The binder covered a mostly helical surface on a STAS domain-containing protein from Nocardioides, where leucines and isoleucines lay alongside arginines and exposed backbone groups. All structures and binding changes described here came from computation, and none was measured.

Target sequence: MTLTVRSSMSPPTVRVQVRGDLDLFSARRVGMRIDRARQQGCHQVLVDAGGVTFVNGSALGVFIRTLRALTEESGSMQFTSVSPSFERLCALTGIDTVLGLGSLTVPETPVDRGR

Starting binder sequence: MKEELRKFAEEFLEVYKNGADLEEFLRVFRRFTNFVAKYGSEEVIDAAAKYAQLHEIIKTEEGQKELLRFIDEILELAQ

Here is the predicted structure of the unmutated complex.
């Protein structure tokens, strides 16, 4: 699925909605959108990744670097929603702790909570 | 930094020597990614990201070769 990114700036917050496939190249586009918002005074980033259909390790690396850049400026990045595939890769790799996904309740259907 | 990377490489090597068990690999890998995300250089983060899906093939001959390549990359970054 082709990546779509929508963002809405309300300084100091930017809300970024991501749908589709996250790989190195598409995740860089998300990172660039966040970087642009940072230059506009948005240091609190809220990411809705509930529509992510595919994600790989390279995409997670982009989010880690973005989080570190924000933290160095006393900003933050929080996920408001993540898809099951996003959460699963984060849990397998241990990135869920780094991105703070443990406090996020991922909506589950009754039949797919363990996947 | 460099000492911690060497210790992780040794842990991954032990996983390899013990038959590359999936759960042992994942346990070490999760500790590695948490360390790298907090303290690693961009080069180390990129290396971790490159191998983030190694678990999918860890039990195959190809996957075990990739594990050795991953260990080599960690050791090179530790120099």
């Amino acid at each position: 699925m082709t990546l779509t990114v929508r963002s809405s700036m309300s300084p100091p917050t930017v809300r970024v909605q991501v749908r589709g496939d996250l790989d190195l190249f598409s995740a860089r586009r998300v990172g660039m959108r966040i970087d642009r918002a940072r230059q506009q005074g948005c240091h609190q980033v809220l990411v809705d990744a509930g529509g992510v259909t595919f994600v790989n390790g390279s995409a997670l690396g982009v989010f880690i670097r973005t989080l570190r850049a924000l933290t160095e400026e006393s900003g933050s990045m929080q996920f408001t929603s993540v898809s099951p595939s996003f959460e699963r890769l984060c849990a397998l790799t241990g990135i869920d702790t780094v991105l703070g996904l443990g406090s996020l309740t991922v909506p589950e259907t009754p039949v797919d909570r363990g996947r | 930094m460099k000492e911690e990377l060497r210790k992780f490489a040794e842990e991954f090597l032990e996983v390899y020597k013990n038959g590359a068990d999936l759960e042992e690999f994942l346990r070490v890998f999760r500790r590695f990614t948490n360390f790298v995300a907090k303290y690693g250089s961009e080069e180390v983060i990129d290396a971790a990201a490159k191998y983030a899906q190694l678990h999918e093939i860890i039990k195959t001959e190809e996957g075990q070769k990739e594990l050795l390549r991953f260990i080599d990359e960690i050791l090179e970054l530790a120099q």

At the start, the binder's second helix lay along the target's A91 to G94 and reached V98, while its third helix met the target's N56, R65, R68 and L92. Each trial made replacements in the running best and was judged against it.

In trial 1, L26I+R30H brought a large loss of predicted affinity. Both positions were in the binder's second helix, where L26 had rested against the target's L92, and R30 had hydrogen-bonded to the backbone of A91 and L92 while lying across T93 and G94. The variant could not be placed reliably on the target. Histidine probably lacked arginine's reach, though the branching of isoleucine may also have mattered.

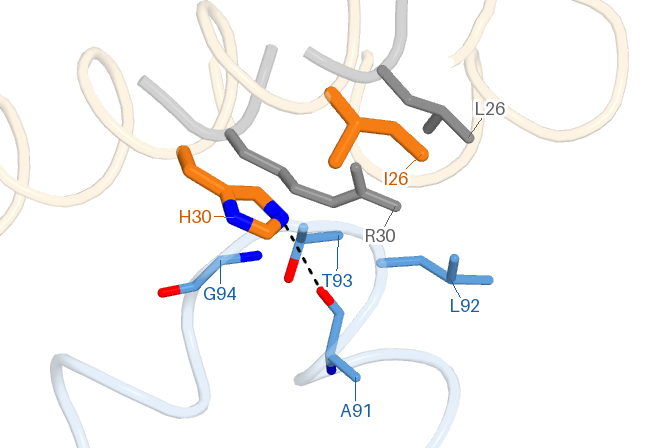
R30H and L26I beside the target's A91, L92, T93 and G94, with old side chains gray, new ones orange and target residues blue. The close-ups each come from a single predicted structure, whose polar contacts are dashed; the text goes by what most predictions agree on, which may be fewer bonds.

In trial 2, M1P+H55F moved predicted binding upward and became the running best. Binder position 1 had no lasting contact before or after. In the third helix, H55 had leaned on the target's L92, whereas F55 reached L89 as well, plausibly because a nonpolar ring suited these leucines, although its effect was not isolated. Elsewhere, the binder's T33 met the target's I95, the V36 backbone hydrogen-bonded to R68, and E42 formed a salt bridge with R65.

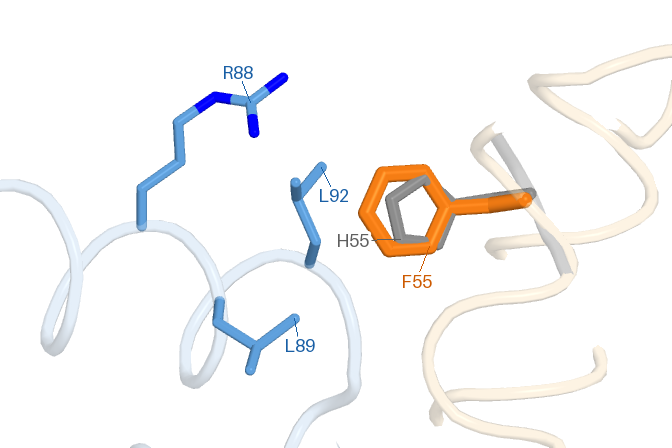
H55F with the target's R88, L89 and L92.

The computed outcome of trial 3, R30Q+G40W, was a heavy loss. The binder's R30 had bonded to the target's backbone, and G40, in the loop between the second and third helices, had bonded through its own backbone to the target's R68. No dependable complex emerged. Glutamine is shorter than arginine and uncharged, and tryptophan cannot easily adopt some loop conformations open to glycine, so either could have been responsible.

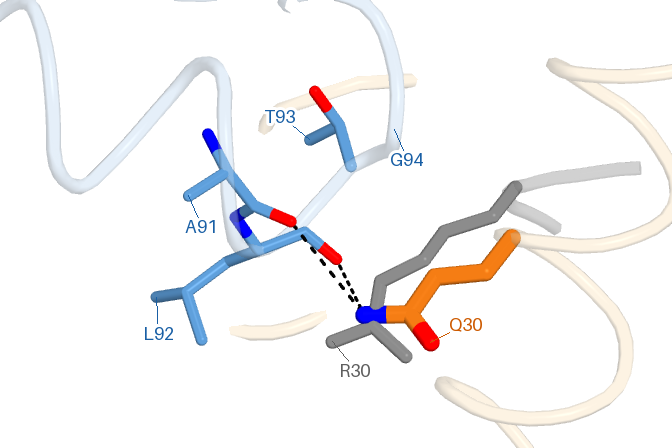
R30Q with the target's A91, L92, T93 and G94.

As a result of R30T+N34L in trial 4, predicted affinity fell sharply. The binder's N34, one helical turn from R30, had only grazed the target's G94, T97 and V98. The variant's position was too uncertain to read new contacts. Threonine was probably too short to reproduce the backbone bonds of R30, and leucine removed a polar group beside them.

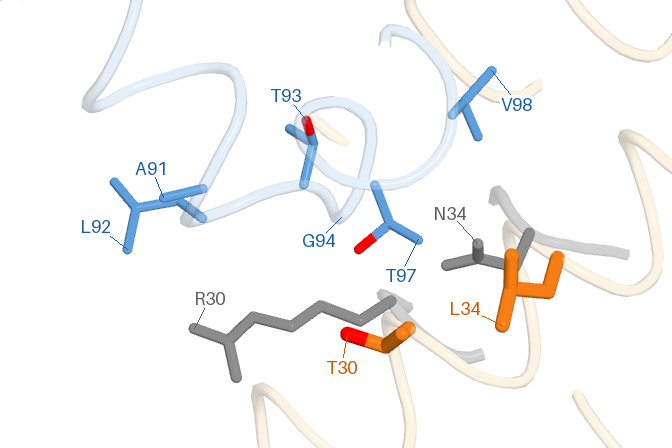
R30T and N34L, overlaid on the earlier design's pose, with the target's A91 to G94, T97 and V98.

In trial 5, the modelled effect of K38Q+F55M was strongly unfavorable. Binder position 38 merely brushed the target's R68 as either residue. F55 had sat against L89 and L92, but M55 made only faint contact with L92 and T93, suggesting that a flexible chain filled this site less well than a ring. The binder also lost its T33 contact with I95 and its hydrogen bonds from V36 to R68 and Q53 to G57. Gains between its N34 and the target's T97, and between its I45 and R68, did not compensate.

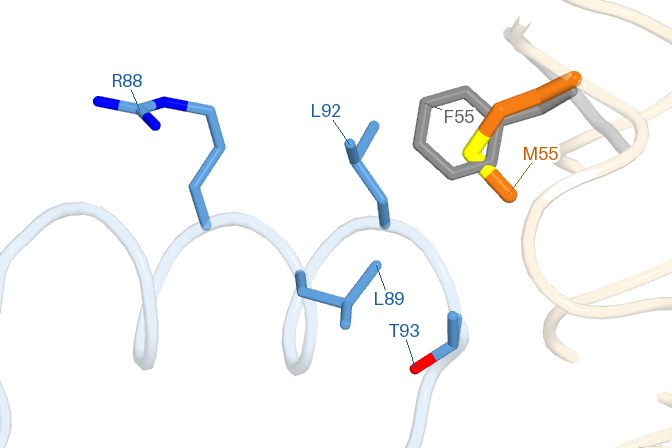
F55M with the target's R88, L89, L92 and T93.

Upon I45E+Q53L in trial 6, the complex was predicted to form far less readily. In the binder's third helix, I45 had lain against the target's R65, and Q53 had touched N56 and L89 while hydrogen-bonding to the G57 backbone. The variant had no well-defined placement. Glutamate might seem a natural partner for arginine, but it gave up nonpolar bulk, and leucine could not supply glutamine's side-chain hydrogen bond.

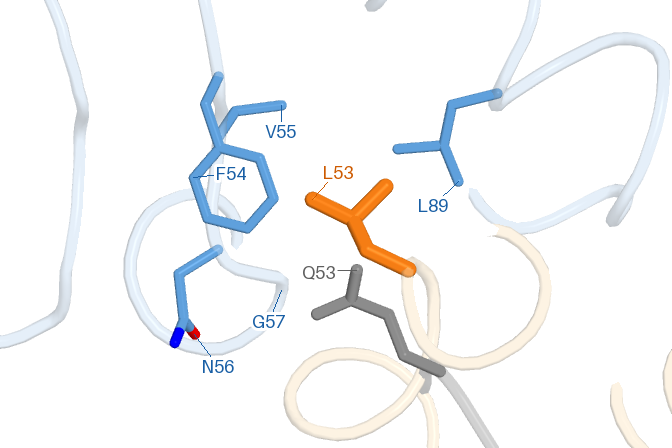
Q53L with the target's F54, V55, N56, G57 and L89.

Trial 7, T33Q+Y39L, produced a steep drop in predicted affinity. The binder's T33 had hydrogen-bonded to the backbone of the target's T93 and nestled against T93 and I95, while Y39 had only skimmed R68. With no trustworthy structure to inspect, the closer contacts made T33Q the likelier cause: glutamine may have been too long for a space that fitted threonine.

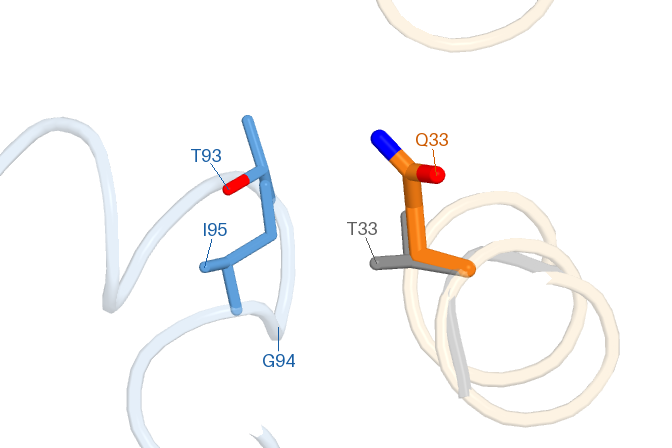
T33Q, overlaid on the earlier design's pose, with the target's T93, G94 and I95.

With L26F+G40F in trial 8, computed binding moved far downward. Aromatic rings replaced the binder leucine touching the target's L92 and the loop glycine bonded to R68, and the variant's placement became uncertain. As with tryptophan earlier, a large side chain at position 40 may have distorted the loop, though crowding at position 26 was also possible.

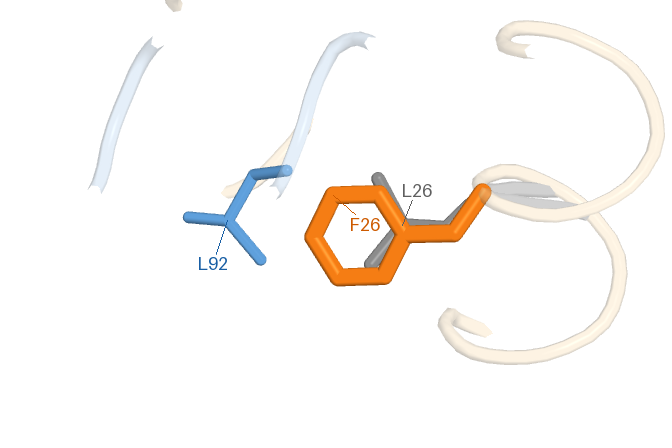
L26F, overlaid on the earlier design's pose, with the target's L92.

The predicted outcome for L22I+F29Y in trial 9 was a gain, and both were carried forward. In the binder's second helix, position 22 stayed clear of the target, and position 29 lay against the target's T93 with or without the added hydroxyl. The binder's I45 picked up contact with I64, and D46 drew against R65, while hydrogen bonds from R30 to A91 and V36 to R68 disappeared. These mixed shifts did not clearly explain the gain.

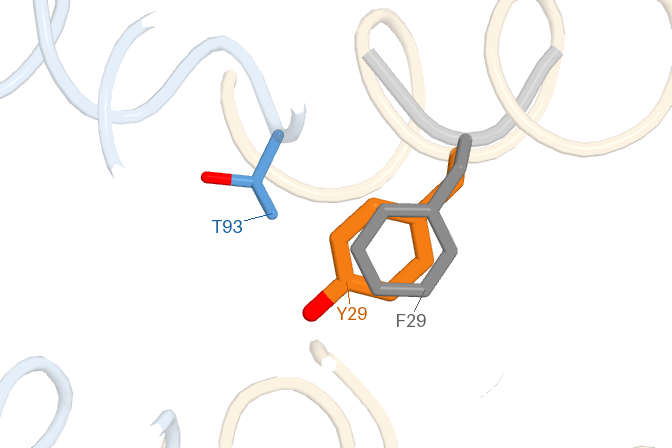
F29Y with the target's T93.

As a result of L26F+A37D in trial 10, much predicted affinity was lost. The binder's L26 had by then been only lightly touching the target's L92. A37 had sat against V98, with its backbone bonded to R68. The new complex was not reliably defined, but aspartate would have brought a charge up to a nonpolar valine, which is usually costly. L26F remained a second suspect.

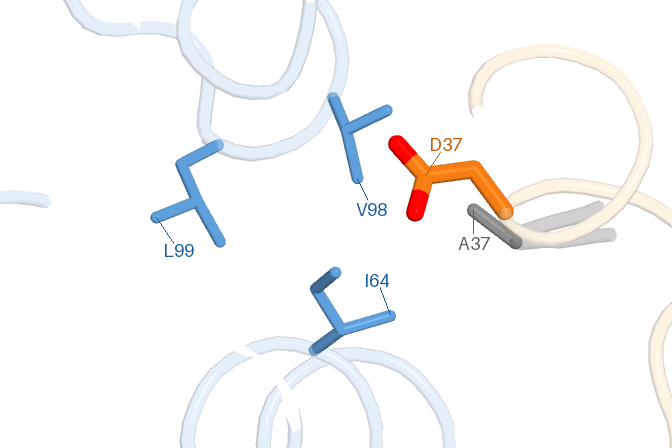
A37D, overlaid on the earlier design's pose, with the target's I64, V98 and L99.

In trial 11, G40E+A49N had a very unfavorable effect on modelled binding. The binder's G40 had held its backbone bond to the target's R68, and A49, in the third helix, had brushed G57, S58 and G61. No credible arrangement was found, even with an acid introduced near R68. The loop may have needed glycine's flexibility, or asparagine may have been too large so close to the target's helix.

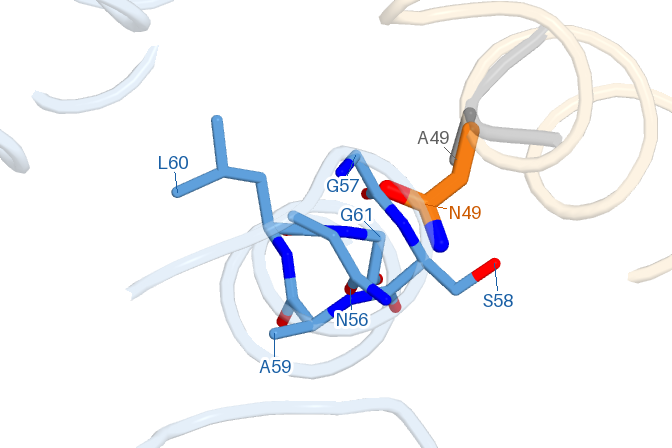
A49N, overlaid on the earlier design's pose, with the target's N56 to G61.

Upon E42D+A49S in trial 12, the complex was expected to form more readily, and this variant became the running best. The binder's shorter D42 stayed against the target's R65 but lacked the salt bridge of E42. S49 kept alanine's light contacts with G57, S58 and G61 and added one with I64. Serine was apparently small enough for this spot, but the contacts offered little explanation for the improvement.

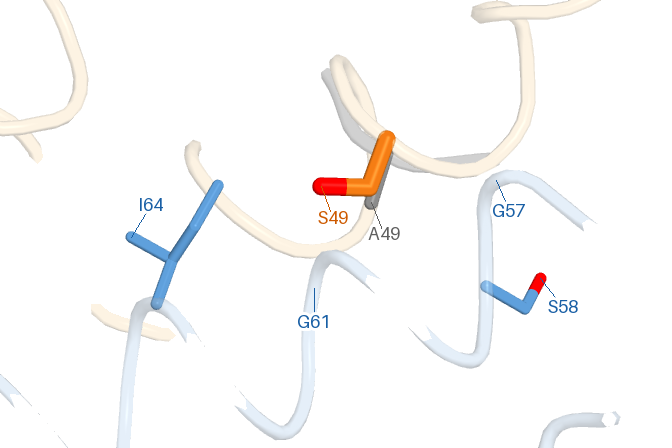
A49S with the target's G57, S58, G61 and I64.

Trial 13, Y29F+S49A, lowered predicted affinity. It returned both binder positions to their starting residues, removing a hydroxyl from each. F29 still rested on the target's T93, while A49 lost serine's slight touch on I64. That hinted at a contribution from serine, without separating it from one by tyrosine.

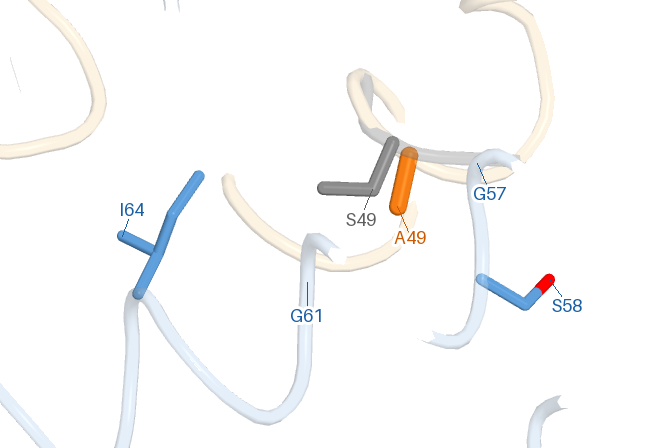
S49A with the target's G57, S58, G61 and I64.

After N34Q+E61P in trial 14, computed binding moved neither appreciably up nor down, and the running best was retained. The binder's Q34 still grazed the target's T97 and V98 but no longer G94. Position 61, in the binder's fourth helix, had no lasting target contact as either residue. Such peripheral roles were consistent with the small effect.

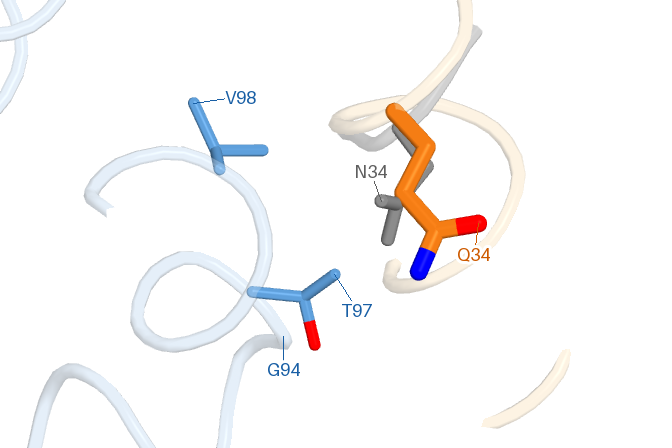
N34Q with the target's G94, T97 and V98.

The modelled outcome for L26Y+R30E in trial 15 was a severe loss. The binder's L26 had touched the target's L92, and R30 had bonded to that residue's backbone while covering T93 and G94. The variant had no dependable placement. Backbone carbonyls near the end of a helix favor positively charged hydrogen-bond donors, so glutamate was probably a poor match, and tyrosine added bulk beside it.

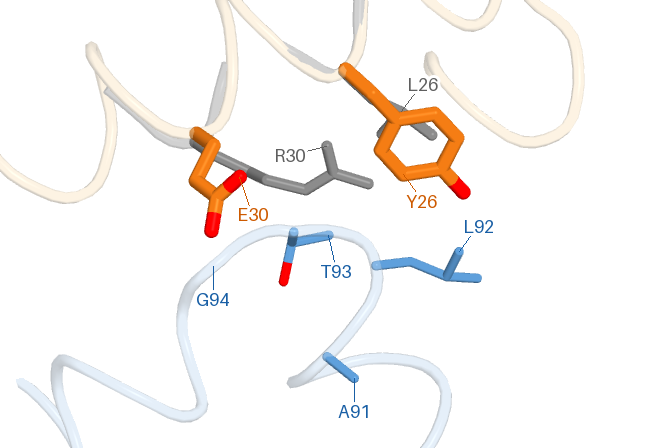
R30E and L26Y, overlaid on the earlier design's pose, with the target's A91 to G94.

As a result of D46E+F55N in trial 16, predicted affinity dropped greatly. The binder's D46 had formed a salt bridge with the target's R65, and F55 had lain against L92. New contacts could not be assigned with confidence. Glutamate preserved the charge, though at a different reach, whereas asparagine exchanged a nonpolar ring for a small polar group, arguably the more disruptive change.

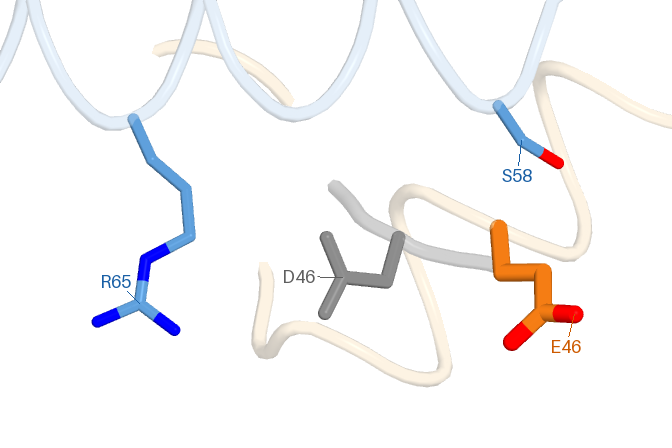
D46E with the target's S58 and R65.

In trial 17, the computed effect of D46N+Q53W was markedly unfavorable, and the binder's position was again uncertain. Asparagine removed the charge with which the binder's D46 had paired with the target's R65. Tryptophan put a large ring where Q53 had fitted against N56 and L89 and bonded to the G57 backbone. Either end of the third helix could thus have lost its hold.

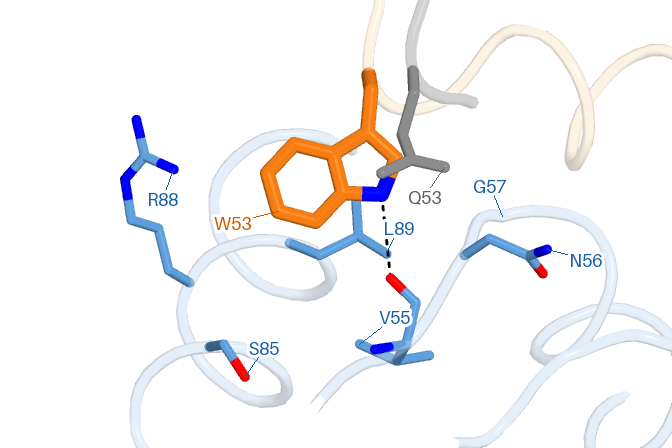
Q53W with the target's V55, N56, G57, S85, R88 and L89.

Upon Y29F+A48W in trial 18, the complex was predicted to form more readily, and both replacements were kept. The binder's F29 met the target's T93 as tyrosine had. In the third helix, A48 had made no lasting contact, but W48 lay against the target's L60, G61, I64, T93 and I95. Filling this largely nonpolar site was the likely source of the gain, particularly as Y29F had earlier been part of a loss. The binder's R30 regained its bond to A91 but drew away from T93, T33 met G94, and D42 exchanged its close fit against R65 for a backbone hydrogen bond.

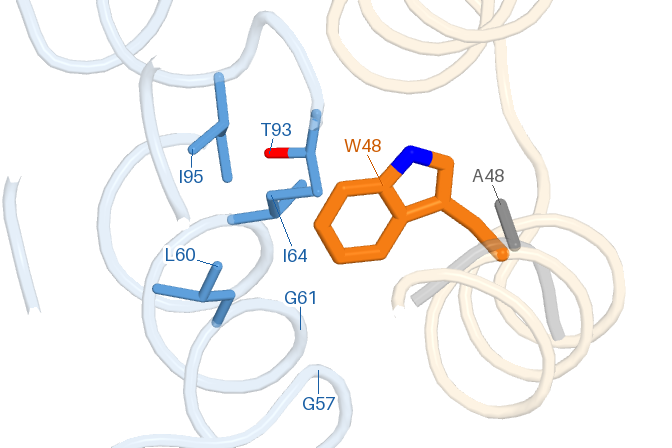
A48W with the target's G57, L60, G61, I64, T93 and I95.

That variant was the best design overall, with a confidently modelled interface and far stronger predicted binding than the start. It carried M1P+L22I+E42D+A48W+A49S+H55F, with position 29 back at phenylalanine.

Final binder sequence: PKEELRKFAEEFLEVYKNGADIEEFLRVFRRFTNFVAKYGSDEVIDAWSKYAQLFEIIKTEEGQKELLRFIDEILELAQ

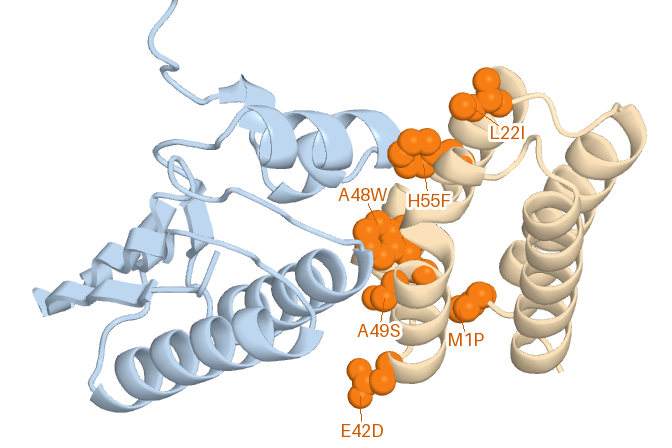
The whole final complex, with the target pale blue, the binder pale orange and side chains that differ from the start shown as orange spheres.

For this target, the predictions favored large aromatic side chains at two binder positions: tryptophan at 48, over the target's L60, G61, I64 and I95, and phenylalanine at 55, against L89 and L92. Along the binder's second helix, they favored leucine at 26, an aromatic ring at 29, arginine at 30 and threonine at 33, which together covered the target's A91 to I95 and bonded to its backbone. Alanine at 37 suited V98, and glycine at 40 offered its backbone to R68. The target's R65 was held by aspartates at 42 and 46, both salt-bridged in the final model, with I45 alongside. A small serine at 49 and a hydrogen-bonding glutamine at 53 suited the surface around the target's G57.

The predictions disfavored replacing the binder's L26, R30, G40, D46 or Q53 with any of the residues tried, lengthening T33, adding a negative charge at 37 or 45, placing asparagine at 49, and giving up the ring at 55. Because replacements always came in pairs, these preferences were inferences, best supported where several variants at one position agreed.